The binder covered an exposed β-sheet edge on elongation factor Ts from Bacillota, along with the helix on one side of that edge and the sheet face on the other. A 74-residue minibinder, it paired its first strand with the edge and laid its own helix across the face.

Target sequence: MGGRIGVLTVVEGSTDEEAARDVAMHIAAINPKYVSSEQVSEEEINHEREVLKQQALNEGKPENIVEKMVEGRLRKYLQEICAVDQDFVKNPDVTVEAFLKTKGGKLVDFVRYEVGEGMEKTRRKLCG

Starting binder: SSVIIIIVVVDEMDGEEDEEDEEEFEELFEEFVELASDYTEEIAESGDYVANPSEEVEDGKTHLYFYARIVLNN

A model of the two together, with the target as the first chain:
């Protein structure tokens, strides 16, 4: 059985209500953790970097290459958890950011809540 | 420039809902309306705005949405 999911989105610059609704539907479906990589704390980035470094070393990669591999893998990880960098569910040929730009808009914040998981205040600092 | 705040509630249930599910849905919706109000108050303190009333749209079994539009003074 599916559940009810609520999404609040804040879009700056555009008057296209349908576009903002479509992005909210994207967020409901994909469940990103952040709007953009700017919202990810340095502590979380450093932790993930260390995790990726240990994984690369365990794969037997030379240490002189590991650092560049880790930065590439970290960038991909951030793209996967940040809404603006995700492939848009209604048109996977564009990212969410690119889609909103065609409407003159920018995603500045969102809150996602699924019924049954408990209420929590998730307020993100506005990027931009 | 303008800011659009959209609240979308996605209902993925295939028909049968009970009273407890409906109450939890209403609590979710009221919480999002209050969050949207917090945003409008923060933005309104910095300039002109027009807050549109929330609009409830029911789509059979899949989608409900409401929105508020705020125009920033810029």
């Amino acid at each position: 059985m599916g559940g009810r999911i609520g999404v609040l989105t804040v879009v700056e610059g555009s008057t296209d209500e349908e576009a903002a609704r479509d992005v909210a539907m994207h967020i409901a479906a994909i469940n990103p953790k952040y709007v953009s990589s700017e919202q990810v704390s340095e502590e979380e980035i450093n932790h993930e970097r260390e995790v990726l470094k240990q994984q690369a070393l365990n794969e037997g990669k030379p240490e002189n290459i590991v650092e560049k591999m880790v930065e590439g893998r970290l960038r991909k990880y951030l793209q996967e958890i940040c809404a603006v960098d995700q492939d848009f569910v209604k048109n996977p040929d564009v990212t969410v950011e690119a889609f909103l730009k065609t409407k003159g808009g920018k995603l500045v914040d969102f809150v996602r809540y699924e019924v049954g998981e408990g209420m929590e205040k998730t307020r993100r600092k506005l990027c931009g | 420039s303008s800011v659009i705040i959209i609240i979308v509630v996605v209902d993925e249930m295939d028909g049968e809902e009970d009273e407890e599910d409906e109450e939890e849905f209403e609590e979710l919706f009221e919480e999002f309306v209050e969050l949207a109000s917090d945003y409008t108050e923060e933005i309104a303190e910095s300039g002109d705005y027009v807050a549109n009333p929330s609009e409830e749209v029911e789509d059979g079994k899949t989608h409900l949405y409401f929105y508020a539009r705020i125009v920033l003074n810029n």

All structures and binding changes here were computed, with nothing measured at the bench. Each mutant was made from the best design so far, and residues are the binder's unless marked as the target's.

## Mutant 1

What isoleucine in place of Val3, asparagine in place of Ile6, valine in place of Ile7 and methionine in place of Glu12 did to predicted binding was leave it about the same. Asn6 kept the backbone hydrogen bond to target Thr9 but lost touch with target Arg21. Met12 added packing against target Gly3 and Ile5, perhaps compensating.

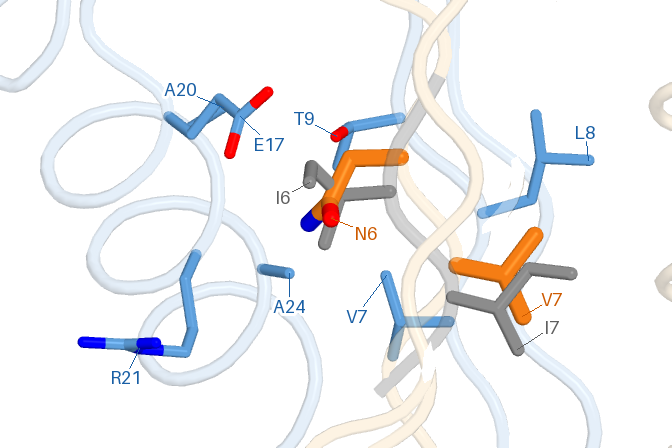
Asparagine in place of Ile6 and valine in place of Ile7 near target Leu8, Thr9 and Ala20, with old side chains gray, new ones orange and target residues blue. The close-ups each come from a single predicted structure, whose polar contacts are dashed; the description keeps to bonds found in a majority of the models.

## Mutant 2

Owing to tyrosine in place of Val10, methionine in place of Glu24, leucine in place of Ala36 and aspartate in place of Tyr65, the modelled complex weakened. Val10 and Tyr65 had rested on target Met25 and Arg21, respectively. The swaps may have disturbed that packing, but no reliable pose emerged.

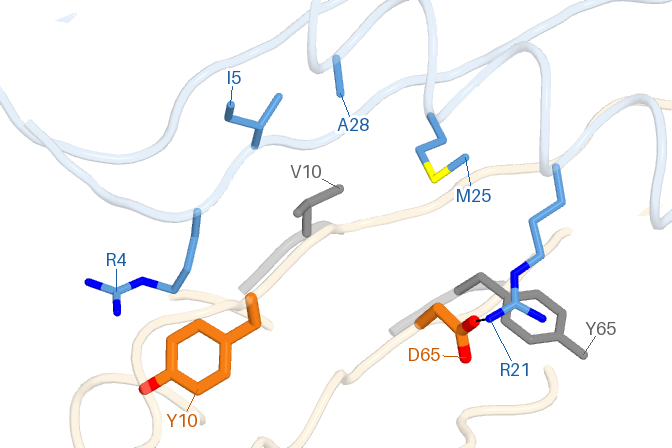
Tyrosine in place of Val10 and aspartate in place of Tyr65, with target Arg21 and Met25.

## Mutant 3

With the start as the baseline, glutamine in place of Ile6, valine in place of Tyr39 and glutamate in place of Tyr67 kept predicted affinity roughly level. The hydrogen bond from Tyr39 to target Asp109 vanished, and Glu67 sat near the like-charged target Glu17. New Leu35 contacts with target Leu8 and Val111 may have offset this.

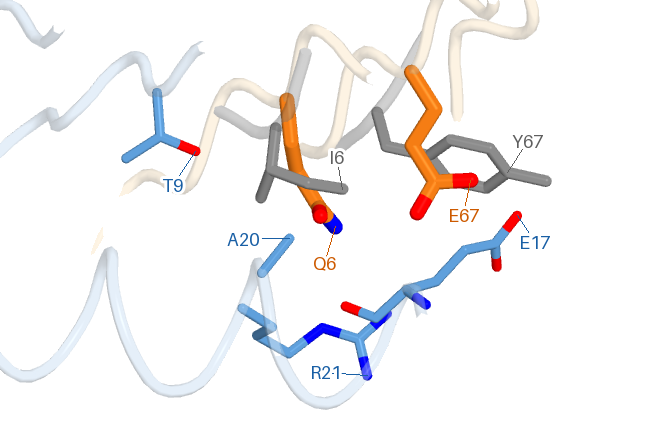
Glutamine in place of Ile6 and glutamate in place of Tyr67, with target Glu17, Ala20 and Arg21.

## Mutant 4

A note on threonine in place of Ile4, leucine in place of Val10 and leucine in place of Phe25: expected affinity hardly moved. The old residues had touched the target's Ser14–Thr15 loop, Met25 and Arg4, respectively. This mutant could not be placed reliably, so contacts cannot explain the result.

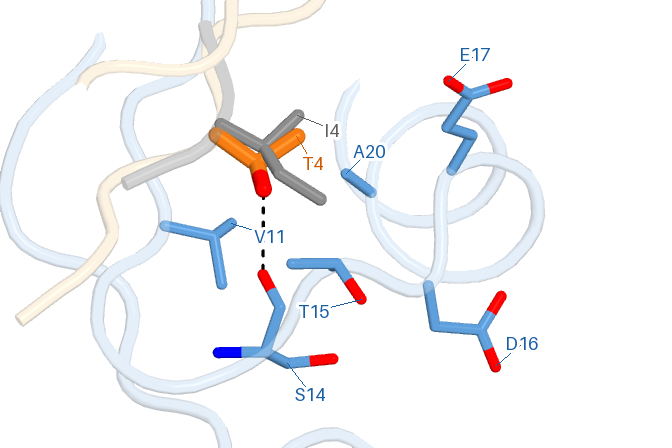
Threonine in place of Ile4, with target Ser14, Thr15 and Glu17.

## Mutant 5

Glutamine in place of Ser2, phenylalanine in place of Ile7, serine in place of Glu12 and serine in place of His63 left predicted binding much as it was. Backbone bonds to target Gly13 and Gly3 survived, as main-chain pairing often does. Phe7 reached target Gly6 as well as Leu8, while Ser63 nearly let go of target Met25. The start remained the best design so far.

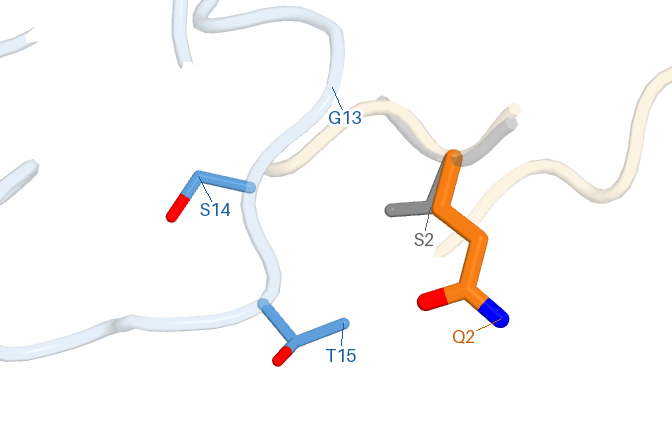
Glutamine in place of Ser2, with target Gly13, Ser14 and Thr15.

## Mutant 6

Owing to threonine in place of Ile4, alanine in place of Asp11, glutamine in place of Glu12 and leucine in place of Tyr67, the modelled complex strengthened greatly. All four were carried forward.

The strand slid by two residues. Thr4 took over the backbone bond to target Gly13 from Ser2, and Ile6, Val8, Val10 and Gln12 now paired with target Val11, Thr9, Val7 and Ile5. Because strand side chains alternate faces, this kept the same row pointing at the target's helix. Asp11's salt bridge to target Arg4 and Tyr67's hydrogen bond to target Glu17 were lost. The new register plausibly explains the gain, though no single swap can be credited.

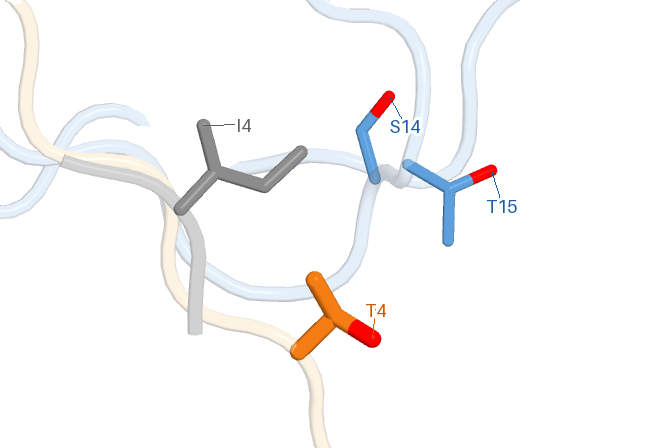
Threonine in place of Ile4 beside target Ser14 and Thr15, with the old binder laid onto the new pose.

## Mutant 7

Against that new baseline, threonine in place of Val10, glutamine in place of Glu17, arginine in place of Glu42 and glutamate in place of Arg69 lowered predicted affinity sharply. No dependable pose resulted. Possible causes are a hydroxyl where Val10 had met target Ala24 and Met25, and charge reversal where Arg69 had formed a salt bridge with target Glu17.

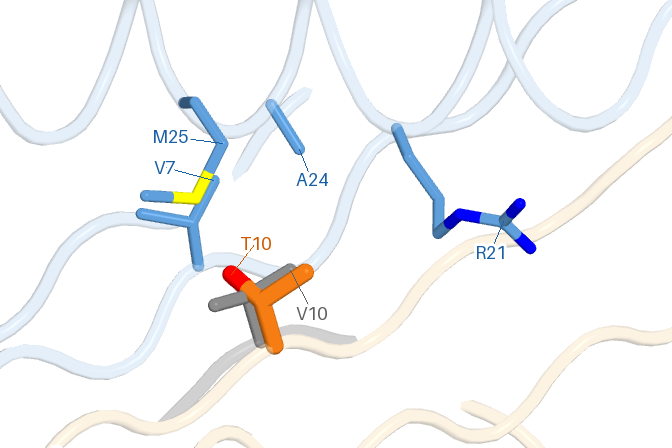
Threonine in place of Val10, with target Val7, Ala24 and Met25.

## Mutant 8

As for valine in place of Ile7, tyrosine in place of Val8, arginine in place of Ala36 and alanine in place of Leu67, expected affinity fell steeply. Val8 had fitted against target Ala20 and Arg21, where a tyrosine ring may lack room. With the mutant's placement uncertain, that remains a guess.

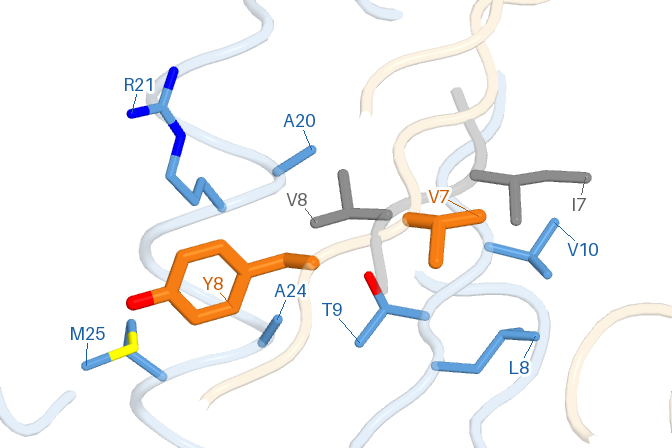
Tyrosine in place of Val8 and valine in place of Ile7, laid onto the earlier pose near target Leu8, Ala20 and Arg21.

## Mutant 9

What tryptophan in place of Leu28, methionine in place of Leu35 and tyrosine in place of His63 did to predicted binding was weaken it greatly. Leu28 had nestled among target Arg4, Ile5, Gly6 and Tyr113. Crowding by the large indole is plausible, although there was no trustworthy structure to check.

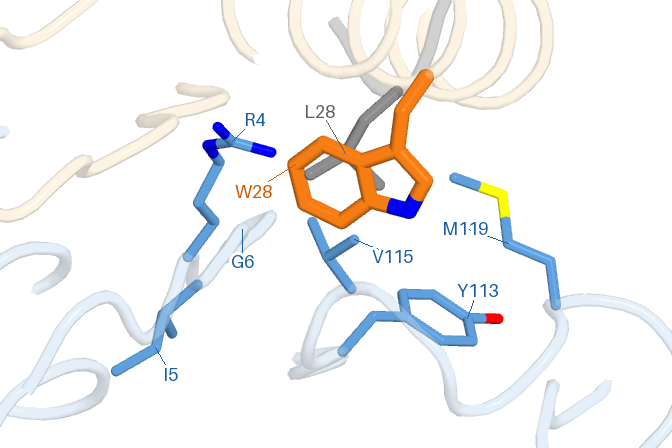
Tryptophan in place of Leu28, with target Arg4, Ile5, Gly6 and Tyr113.

## Mutant 10

Owing to glutamine in place of Ile7, isoleucine in place of Val10 and methionine in place of Glu31, the modelled complex became far weaker. Ile7 had covered target Leu8 and Val10, whereas Gln7 paired with target Thr9 and faced the target's helix. The strand had slipped by one residue, exchanging its faces, which probably outweighed Met31's new contact with target Tyr113.

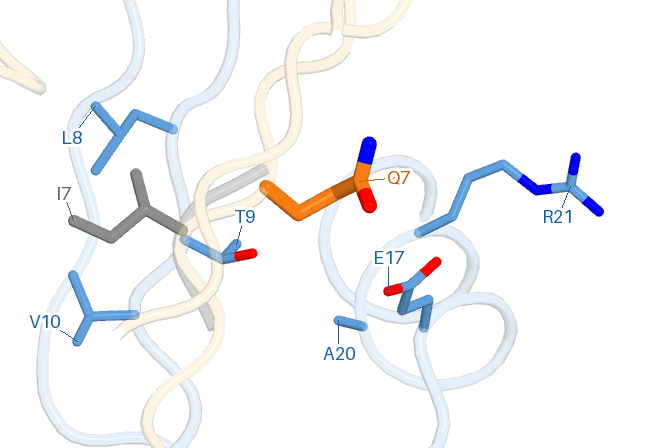
Glutamine in place of Ile7, with target Leu8, Thr9, Ala20 and Arg21.

## Mutant 11

Relative to the best design so far, leucine in place of Ile6, valine in place of Gln12, alanine in place of Gly15 and leucine in place of Phe25 raised predicted affinity. All four were kept. Leu6 and Leu25 retained their predecessors' partners, and Ala15 had no lasting contact. Val12 held the backbone bond and added packing against target Ile5 and Met25. That makes this nonpolar, strand-favoring residue a likely contributor, though it was never tested alone.

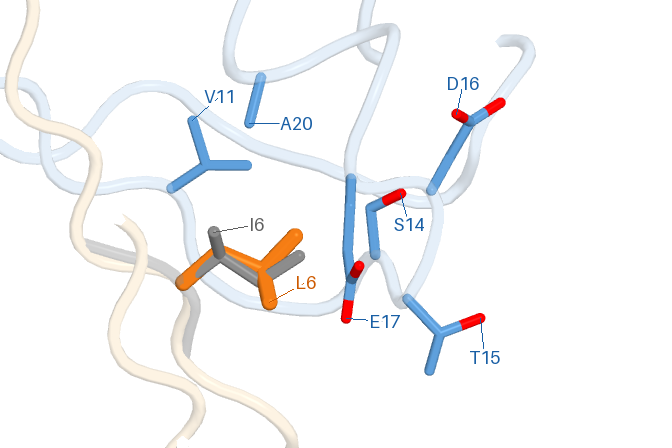
Leucine in place of Ile6, with target Val11, Thr15, Glu17 and Ala20.

## Mutant 12

A note on glycine in place of Asp14, valine in place of Leu25, tryptophan in place of Glu31 and aspartate in place of Glu56: computed affinity dropped heavily. Of the old residues, only Leu25 had made a firm contact, with target Arg4. The new pose was unresolved, so the contacts explain little.

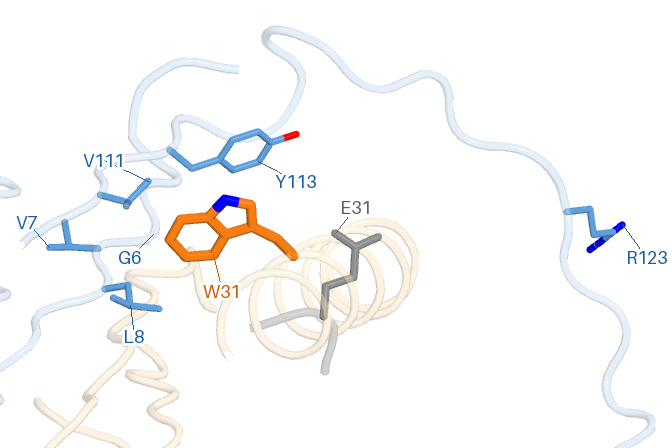
Tryptophan in place of Glu31, with target Leu8, Val111 and Tyr113.

## Mutant 13

Glutamate in place of Asp21, arginine in place of Glu58 and tyrosine in place of His63 strengthened predicted binding, and all three were carried forward. Glu21 preserved the salt bridge to target Arg4. Tyr63 lay against target Met25, now joined by Tyr65 and grazed by Arg58, while Val10 and Val12 left it. Aromatic rings suit methionine, which may have helped. Tyr63 had also appeared in mutant 9, so it did not guarantee a gain.

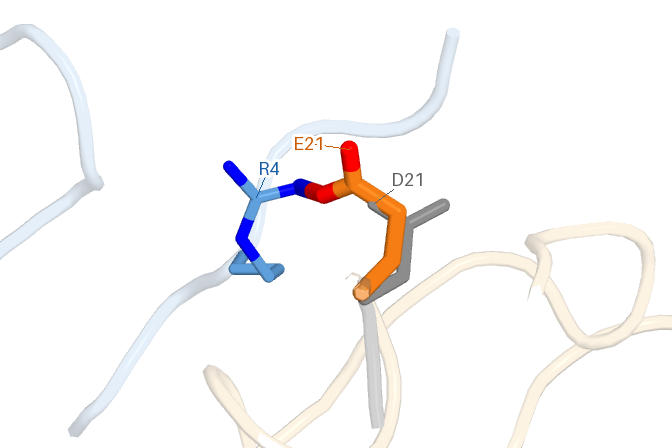
Glutamate in place of Asp21, with target Arg4.

## Mutant 14

Owing to leucine in place of Val8, glutamine in place of Glu21, isoleucine in place of Leu28 and tyrosine in place of Arg58, the modelled complex weakened severely. Leu8 lost both the backbone bond to target Thr9 and the packing on the target's helix. Neutral Gln21 could not keep the salt bridge to target Arg4, and Ile28 left target Ile5 and Gly6. Any of these could have mattered.

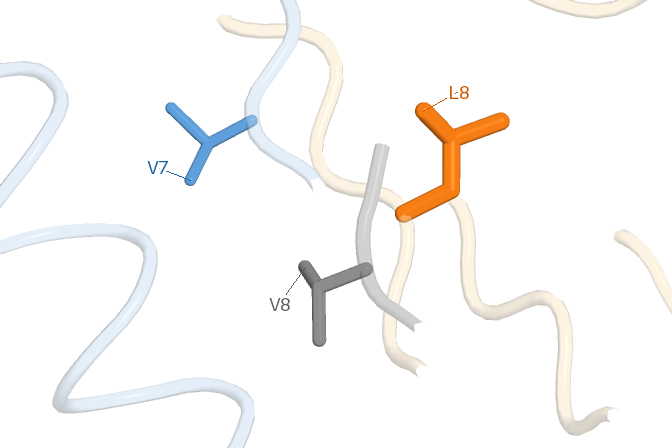
Leucine in place of Val8 near target Val7, with the old binder laid onto the new pose.

## Mutant 15

With the best design so far as the baseline, phenylalanine in place of Leu6, valine in place of Ile7, leucine in place of Val9 and glutamate in place of Asp14 greatly lowered predicted affinity. Leu6 had touched target Thr15, Glu17 and Ala20, while Ile7 and Val9 shared target Leu8. Reshaping both strand faces may have spoiled the fit, but no credible pose was available.

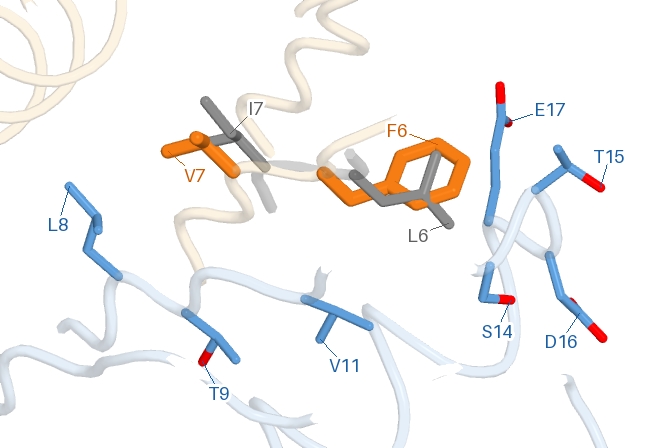
Phenylalanine in place of Leu6 and valine in place of Ile7, with target Leu8, Thr15 and Glu17.

## Mutant 16

As for asparagine in place of Leu6, glutamate in place of Asp14 and phenylalanine in place of Leu25, expected affinity was far lower. Asn6 stayed paired with target Val11 but traded leucine's packing for a hydrogen bond to the backbone of target Ser14, apparently a poor exchange. Asparagine had been tolerated in mutant 1, perhaps because position 6 then occupied a different site.

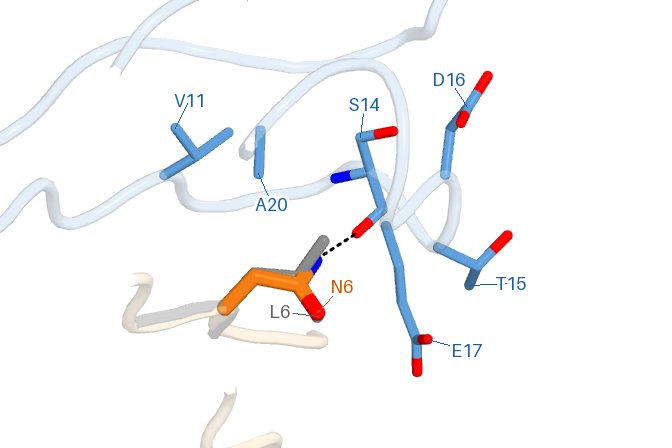
Asparagine in place of Leu6, with target Val11, Ser14 and Thr15.

## Mutant 17

What arginine in place of Glu21, histidine in place of Phe32, asparagine in place of Leu35 and phenylalanine in place of Tyr65 did to predicted binding was weaken it sharply. The salt bridge from position 21 to target Arg4 disappeared. His32 hydrogen-bonded to target Tyr113 but lost target Gly6 and Val7, and Asn35 left target Leu8. Polar side chains probably cover this hydrophobic face poorly. Phe65 kept the same partners.

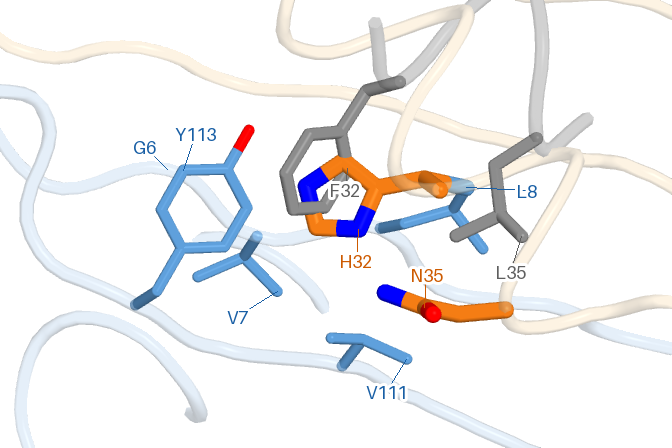
Histidine in place of Phe32 and asparagine in place of Leu35 near target Leu8, Val111 and Tyr113, with the old binder laid onto the new pose.

## Mutant 18

Owing to leucine in place of Val10, glutamine in place of Val12, proline in place of Asp14 and valine in place of Leu72, the modelled complex became much weaker. Positions 10 and 12 kept their backbone bonds, but Gln12 lost the packing against target Ile5. Leu10 reached target Met25 as Tyr65 left it. These modest changes do not fully explain so large a drop.

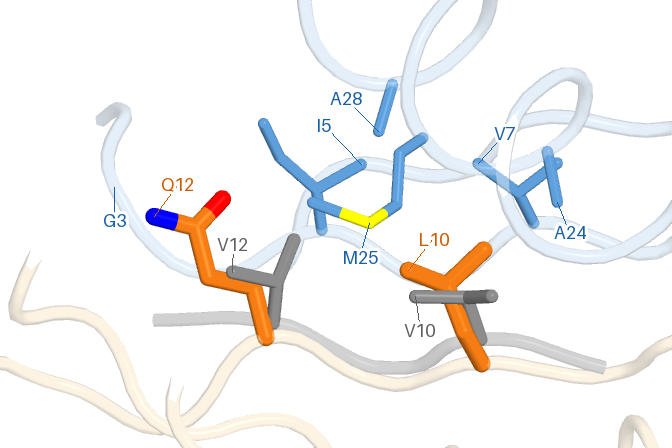
Leucine in place of Val10 and glutamine in place of Val12, with target Ile5, Ala24 and Met25.

## The design and its target

Mutant 13 was the best overall, with a confidently modelled interface and far better predicted binding than the start. It had accumulated Thr4, Leu6, Ala11, Val12, Ala15, Glu21, Leu25, Arg58, Tyr63 and Leu67.

Final binder: SSVTILIVVVAVMDAEEDEEEEEELEELFEEFVELASDYTEEIAESGDYVANPSEEVRDGKTYLYFLARIVLNN

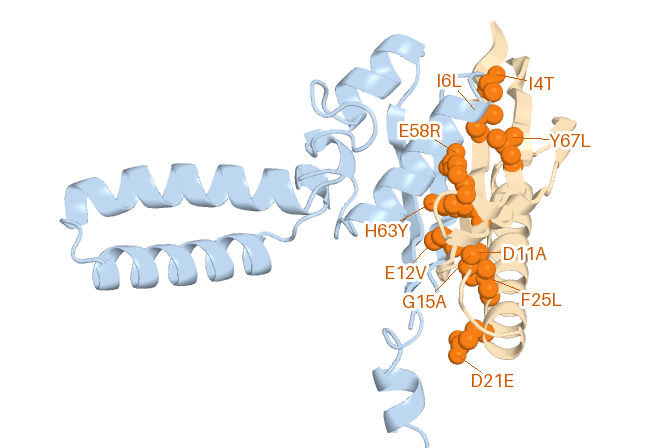
The whole final complex, with the target pale blue, the binder pale orange and side chains that differ from the start as orange spheres.

The predictions favored a strand whose positions 4, 6, 8, 10 and 12 paired with target Gly13, Val11, Thr9, Val7 and Ile5. That row did best with threonine at 4, leucine at 6 and compact valines at the rest. On the opposite face, nonpolar Ile7, Val9, Leu28, Phe32 and Leu35 covered the sheet around target Gly6, Leu8 and Tyr113. Acidic side chains at 21 and 24 suited target Arg4, and aromatic rings at 63 and 65 suited target Met25.

Because swaps came in groups, the cautions are inferences. In this register, the predictions argued against polar residues at 6, 7, 10, 32 and 35, extra bulk at 6, 8 and 28, losing the negative charge at 21, and slipping the strand by one residue.